# Side-chain swaps in a minibinder for a SpoIIAA-like protein

The target was a SpoIIAA-like protein from Paracoccaceae.

Target sequence: MSCIYTEDKSLPVAEIQVLGRVTEHDMDEILPKLEAFIEKHGTIRIVEVIERFEGFDPTTVLDGVKFDIKHLRNVSHAAVVSDIPWIGFMTRAASTVMPLTVRTFAMSDLEAARAWARAPGA

Starting binder sequence: MTVRERVLLAAAAGGPIGAAAAFGVENRGDPDESLRKRHPEYEDLSEEDRREMLRMMEIAAPALERLIEELEEEE

Here is the predicted structure of the unmutated complex.
Amino acid sequence: MSCIYTEDKSLPVAEIQVLGRVTEHDMDEILPKLEAFIEKHGTIRIVEVIERFEGFDPTTVLDGVKFDIKHLRNVSHAAVVSDIPWIGFMTRAASTVMPLTVRTFAMSDLEAARAWARAPGA
Amino acid sequence: MTVRERVLLAAAAGGPIGAAAAFGVENRGDPDESLRKRHPEYEDLSEEDRREMLRMMEIAAPALERLIEELEEEE
């Protein structure tokens, strides 16, 4: 309900929009779709749009980390779009040790983030 | 690399919530001091934003620590 999953029709780009609380139900709906998308393409790119963040069910941390352990090498680029200051900070702080290319964007730059995810090397 | 180190890296790579969990586990003693020391941008956050982030870390870290312990037992 508070998280929306979409896929680009031709490119290996998936988008997740967070519009409230991240629930276990959201993870149960999204992670299987994301796993199938990875299986289809091998390596994907993600746009994560965190417009409103109203907390998370603690069990979703486990679901997310288990997914990441399995699929860390299957995501090459991530755009994190948010105006929430600690989210940008935490993302940038973590990005220095990660094997994938991560960029942060303000909400006003959402289309630039989407464009970057579609063509990150150009 | 140990199980613990691999899980923390995976958490950090999983987005801002996962990163908060990883950082919370690594900085259980004094996360405010550790973040201030290691990350210059931390001081640019308002007091309210820092408090919210520390709260998210406090919520996420126990779940991640439990997962690390479970995986370490599997060897």
């Amino acid at each position: 309900m508070s998280c929306i999953y979409t896929e680009d029709k031709s490119l290996p780009v998936a988008e997740i929009q967070v519009l409230g609380r991240v629930t276990e139900h959201d993870m149960d709906e999204i992670l299987p779709k994301l796993e199938a998308f990875i299986e289809k393409h091998g390596t994907i790119r993600i746009v994560e749009v965190i417009e409103r963040f109203e907390g998370f069910d603690p069990t979703t941390v486990l679901d997310g980390v288990k997914f990441d352990i399995k699929h860390l090498r299957n995501v090459s680029h991530a755009a994190v779009v948010s105006d929430i200051p600690w989210i940008g900070f935490m993302t940038r702080a973590a990005s220095t040790v990660m094997p994938l290319t991560v960029r942060t964007f303000a909400m006003s730059d959402l289309e630039a983030a989407r464009a970057w995810a579609r063509a990150p090397g150009a | 690399m140990t199980v613990r180190e691999r899980v923390l890296l995976a958490a950090a790579a999983g987005g801002p919530i996962g990163a908060a969990a990883a950082f919370g586990v690594e900085n259980r003693g004094d996360p405010d001091e550790s973040l201030r020391k290691r990350h210059p941008e931390y001081e640019d956050l308002s007091e309210e934003d820092r408090r919210e982030m520390l709260r998210m870390m406090e919520i996420a870290a126990p779940a991640l620590e439990r997962l690390i312990e479970e995986l370490e037992e599997e060897e």

All structures and outcomes described here were predicted by computation, and none was measured.

## The aromatic patch around target W86 and F89

Step 1. Carrying Y42F in helix 4, the binder was probably far weaker than the starting design. Binder Y42 had rested against target F89, but the variant could not be placed on the target with confidence. The swap removed only a hydroxyl, which may have helped hold the local fold, although no contact established this.

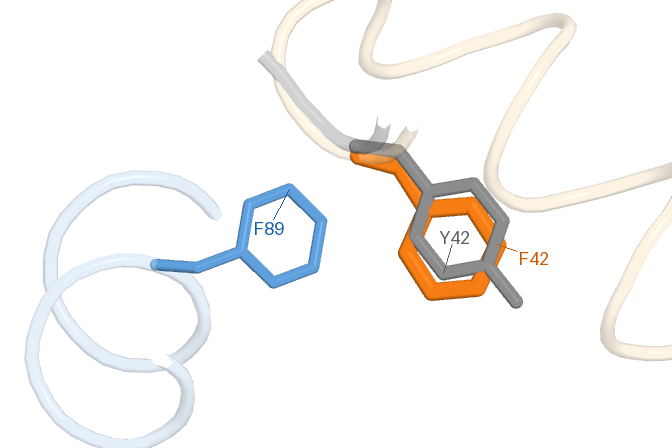
Binder swap Y42F beside target F89, with the old side chain gray, the new one orange and the target blue. Each close-up shows one of several predicted models, with close polar atoms joined by dashes; some don't hold up in repeat predictions, and the text doesn't count them.

Step 2. For the binder carrying M56N in helix 5, predicted association was favored over the starting design. Methionine had touched target F53, F56 and W86, and the shorter, polar asparagine kept F56 and W86. Binder I17 now reached target W86, and binder A20 met target M90, suggesting that less bulk let helix 2 settle closer. This variant became the current lead.

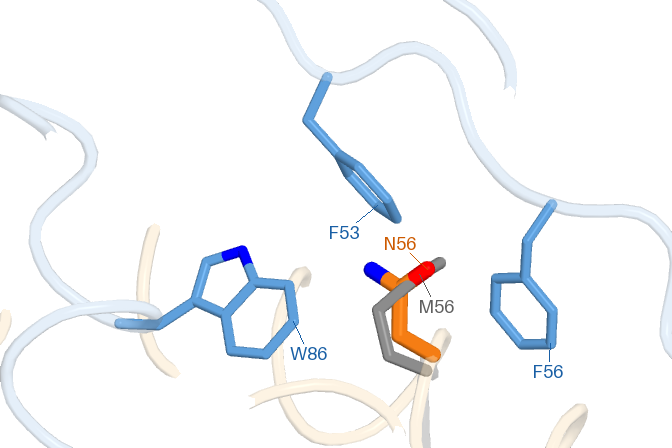
Binder swap M56N with target F53, F56 and W86.

Step 3. A note on the loop swap L45F: predicted binding fell sharply. Leucine had lain against target P85 and F89. Phenylalanine touched these and W86 too, but binder I17 lost its contact with that tryptophan. The rigid ring may have crowded a spot that leucine already filled, and the swap was dropped.

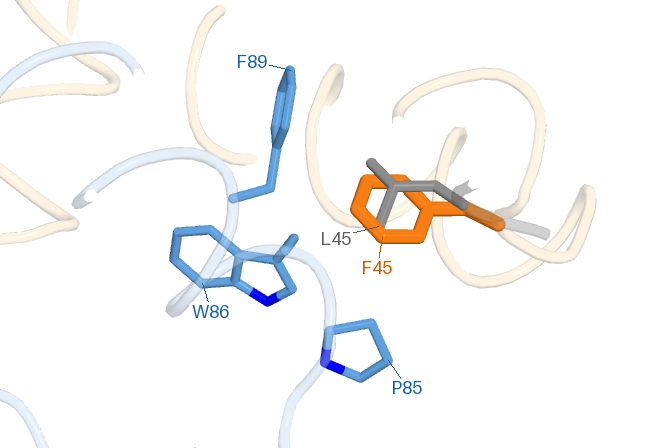
Binder swap L45F with target P85, W86 and F89.

## Binder helix 5 and the surrounding interface

Step 4. Following A63V in helix 5, the binder was predicted to hold the target more tightly than the current lead. Alanine had reached only target L62, whereas valine also met V61. A slightly larger hydrophobic group plausibly fitted this aliphatic surface more fully. A63V joined M56N in the current lead.

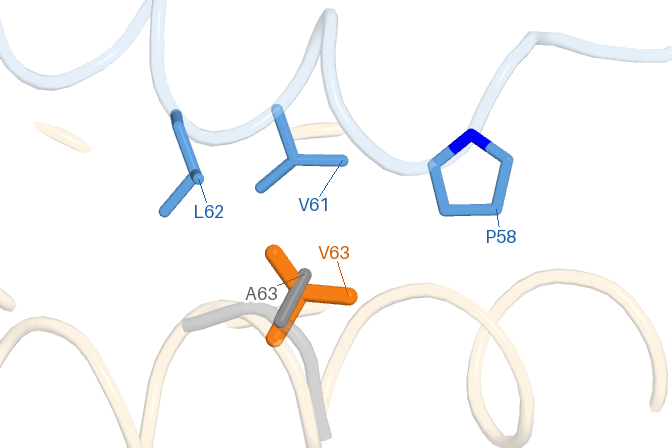
Binder swap A63V with target P58, V61 and L62.

Step 5. For the variant with E41W in helix 4 and E52V in helix 5, expected binding was weaker than the current lead's. Binder W41 kept target F89 and added M90, but gave up the salt bridge to R92. Binder E52 had packed against and hydrogen-bonded to target W86, which valine only grazed. The added hydrophobic contact apparently did not repay these losses, though the two swaps' effects could not be separated. Neither was kept.

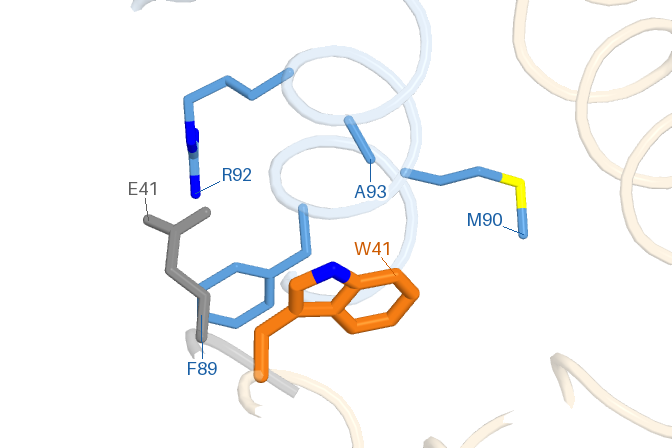
Binder swap E41W with target F89, M90, R92 and A93.

Step 6. Carrying E52G and A60G, both in helix 5, the binder was probably much weaker than the current lead. Binder G52 had no lasting hold on target W86, and binder G60 only brushed target F56, where alanine had packed. Glycine also tends to destabilize helices, so both lost contact and a looser helix may have contributed. The pair was discarded.

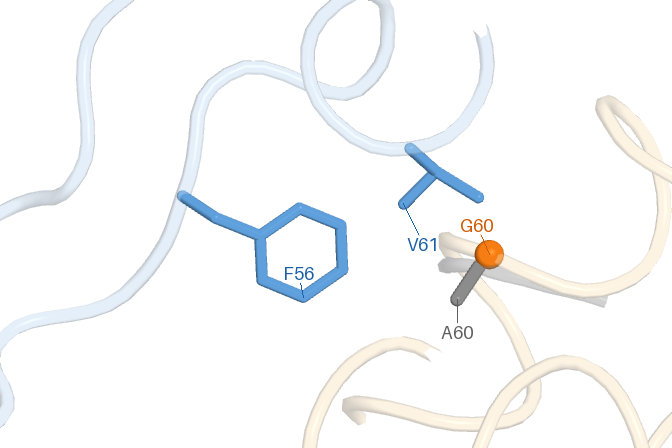
Binder swap A60G with target F56 and V61.

Step 7. For the binder carrying A11E in helix 1 and E52R in helix 5, modelled association was strongly disfavored relative to the current lead. Binder E11 lay more fully against target V65 than alanine had, but brought a negative charge near target D68, whose hydrogen bond to the backbone of binder G14 disappeared. Binder R52 scarcely reached target W86. Repulsion, the lost grip on W86 or both could explain the result, and the lead stood.

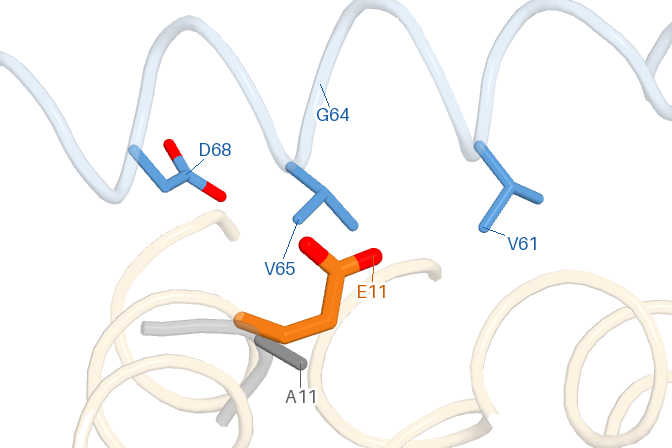
Binder swap A11E with target V61, G64, V65 and D68.

## The central helices and binder loops

Step 8. A note on A19E in helix 2 with the loop swap H39Q: predicted binding stayed about level. Binder E19 retained target M90 and added a hydrogen bond to T91, while binder Q39 kept target F89 but let go of A93. Nearby packing also shifted. Gains and losses may have offset each other, and neither swap was carried forward.

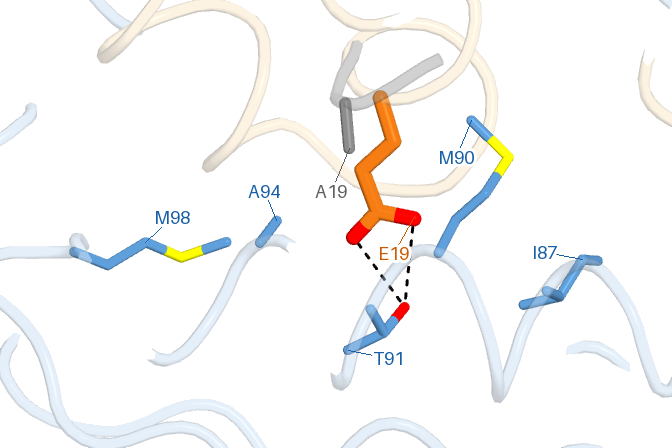
Binder swap A19E with target I87, M90, T91, A94 and M98.

Step 9. Following V7A in helix 1 and A60R in helix 5, the binder was expected to bind far less tightly than the current lead. Binder A7 settled against target I69, which valine had only skimmed, and binder R60 extended past target F56 to F53. The hydrogen bond from binder G14 to target D68 vanished, as did the helix 2 contacts gained in step 2. A long, charged residue may have wedged the surfaces apart, though V7A could have shared the blame. Both were dropped.

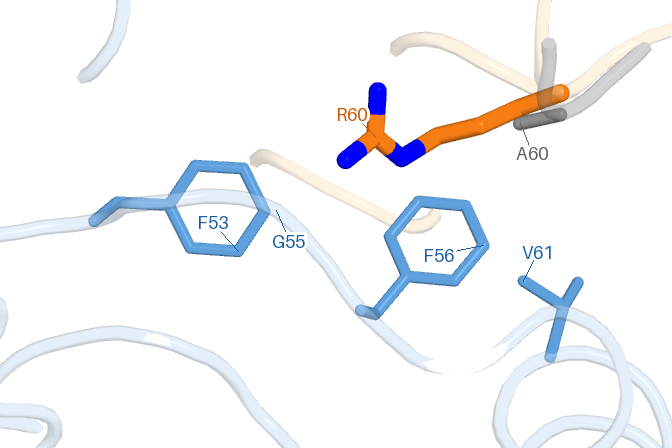
Binder swap A60R with target F53, G55, F56 and V61.

Step 10. For the R28P variant, expected binding was on par with the current lead's. Neither arginine nor proline made a persistent contact with the target from this binder loop. The loop seemed to tolerate both the lost charge and a stiffer backbone, and the lead kept R28.

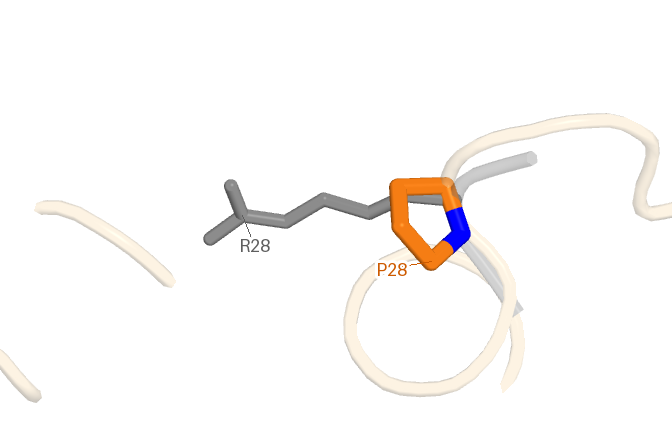
Binder swap R28P, with no target residue near enough to be drawn.

Step 11. Carrying I17L in helix 2, the binder was probably about as strong as the current lead. Isoleucine had touched target F53, F56 and W86, while leucine, branched one carbon farther out, touched only F56. The narrower contact did not explain the unchanged outcome, unless hydrophobic cover of F56 was sufficient here. The lead retained I17.

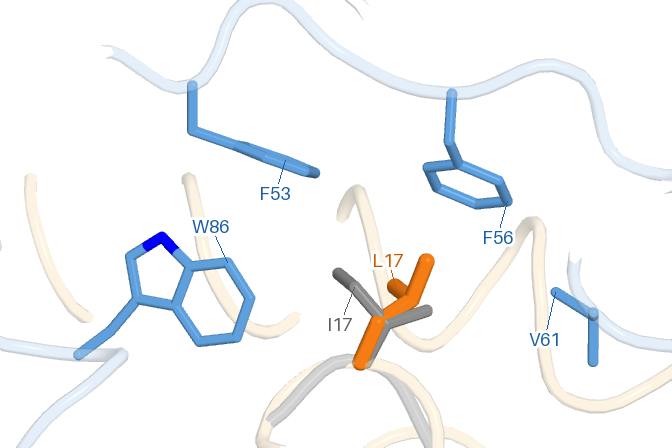
Binder swap I17L with target F53, F56, V61 and W86.

## Along the target helix from W86 to A94

Step 12. For the binder carrying Y42I in helix 4, computed association was disfavored relative to the current lead. Isoleucine still met target F89, but binder L35 lost touch with that ring, and the salt bridge from binder E41 to target R92 broke. Together with step 1, this suggested that the whole tyrosine, hydroxyl included, helped organize this corner. The contacts did not reveal why phenylalanine had been the costlier replacement. Y42 stayed.

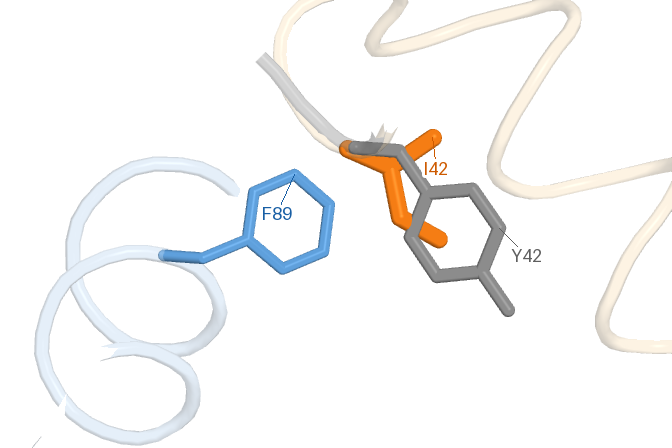
Binder swap Y42I beside target F89.

Step 13. A note on E41K in helix 4: predicted binding held roughly steady. Lysine leaned on target F89 as glutamate had, presumably through its methylene groups, but could not form the salt bridge to target R92. That bridge therefore seemed dispensable, and its loss alone was an unlikely explanation for step 5. The lead was unchanged.

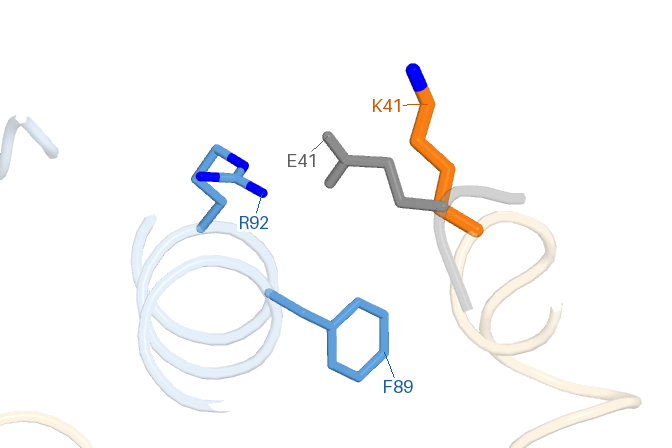
Binder swap E41K with target F89 and R92.

Step 14. Following S34A in helix 3 and the loop swap H39Y, the binder was predicted to bind more tightly than the current lead. Binder position 34 had no sustained target contact before or after, and binder Y39 met target F89 and A93 just as histidine had. The larger ring may have covered them better, and alanine may have steadied its helix, but the contacts could not assign the credit. Both swaps entered the current lead.

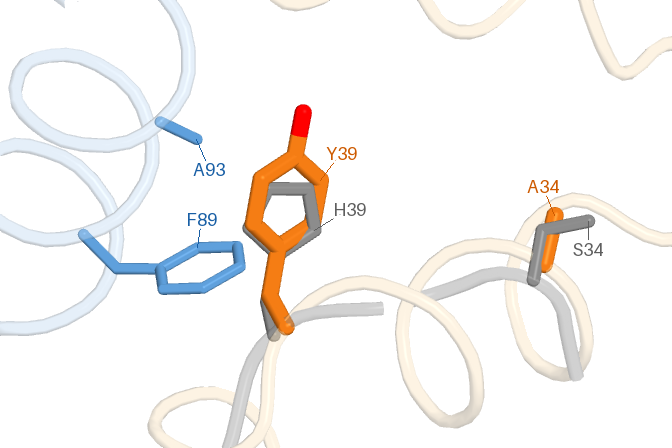
Binder swaps H39Y and S34A, shown with target F89 and A93.

Step 15. For the variant with Y39F in the loop and E52Y in helix 5, expected binding was comparable to the current lead's. Binder F39 preserved the packing against target F89 and A93. Binder Y52 lost the hydrogen bond to target W86 but still lay against it, and also reached target F53. Aromatic packing may have stood in for the polar bond, although opposing effects of the two swaps remained possible. Neither was adopted.

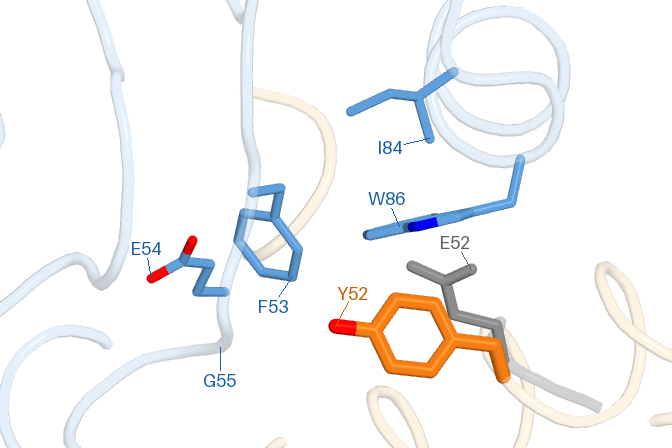
Binder swap E52Y with target F53, E54, G55, I84 and W86.

Step 16. Carrying F23L in helix 2, the binder was probably far weaker than the current lead. Phenylalanine had spanned target M90, A93 and A94, whereas leucine reached only M90. Alanines leave a shallow hollow on a helix face, and the broad ring likely filled it in a way leucine could not. The lead kept F23.

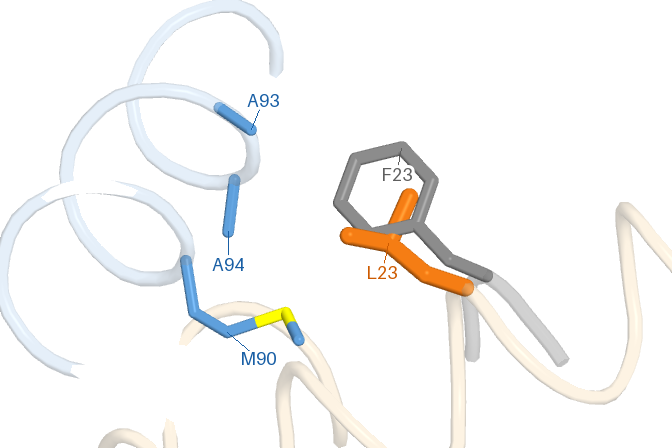
Binder swap F23L with target M90, A93 and A94.

Step 17. For the binder carrying the loop swap Y39K, predicted association was less favorable than for the current lead. Lysine still touched target F89 and A93, so the contacts alone did not account for the decline. A flexible, charged chain plausibly suited this nonpolar surface less well than an uncharged residue. The swap was not kept.

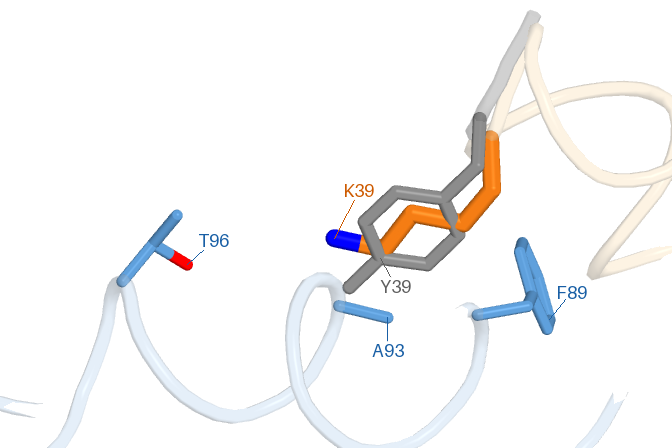
Binder swap Y39K with target F89, A93 and T96.

## The interface as a whole

The best design was the lead from step 14, carrying S34A, H39Y, M56N and A63V. It was predicted to bind far better than the starting design, and its interface was modelled with confidence.

Final binder sequence: MTVRERVLLAAAAGGPIGAAAAFGVENRGDPDEALRKRYPEYEDLSEEDRREMLRNMEIAAPVLERLIEELEEEE

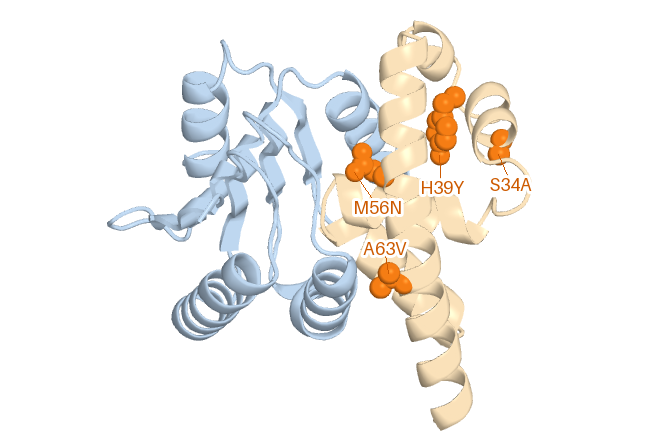
The final complex, with the target pale blue, the binder pale orange and the side chains that differ from the start as orange spheres.

The predictions favored close hydrophobic cover of the target helix bearing W86, F89, M90, A93 and A94. On the binder, that meant phenylalanine at 23, tyrosine at 42, leucine at 45 and an uncharged aromatic ring at 39, alongside the unvaried M53. Binder position 52 appeared to need a side chain that stayed against target W86, as glutamate and tyrosine did, though it was only ever changed alongside another position.

Across target F53, F56, V61 and L62, the predictions favored compact binder residues: asparagine at 56, valine at 63 and, on the evidence of paired swaps, alanine at 60. Binder position 17 accepted either isoleucine or leucine, position 41 either charge, and position 28 a proline.

The predictions weighed against extra bulk at binder position 45, a smaller side chain at 23, replacement of Y42 and lysine at 39. Paired swaps also cautioned against glycines in helix 5, arginine at binder position 60 and a negative charge near target D68, whose hydrogen bond to the backbone of binder G14 persisted in the best design.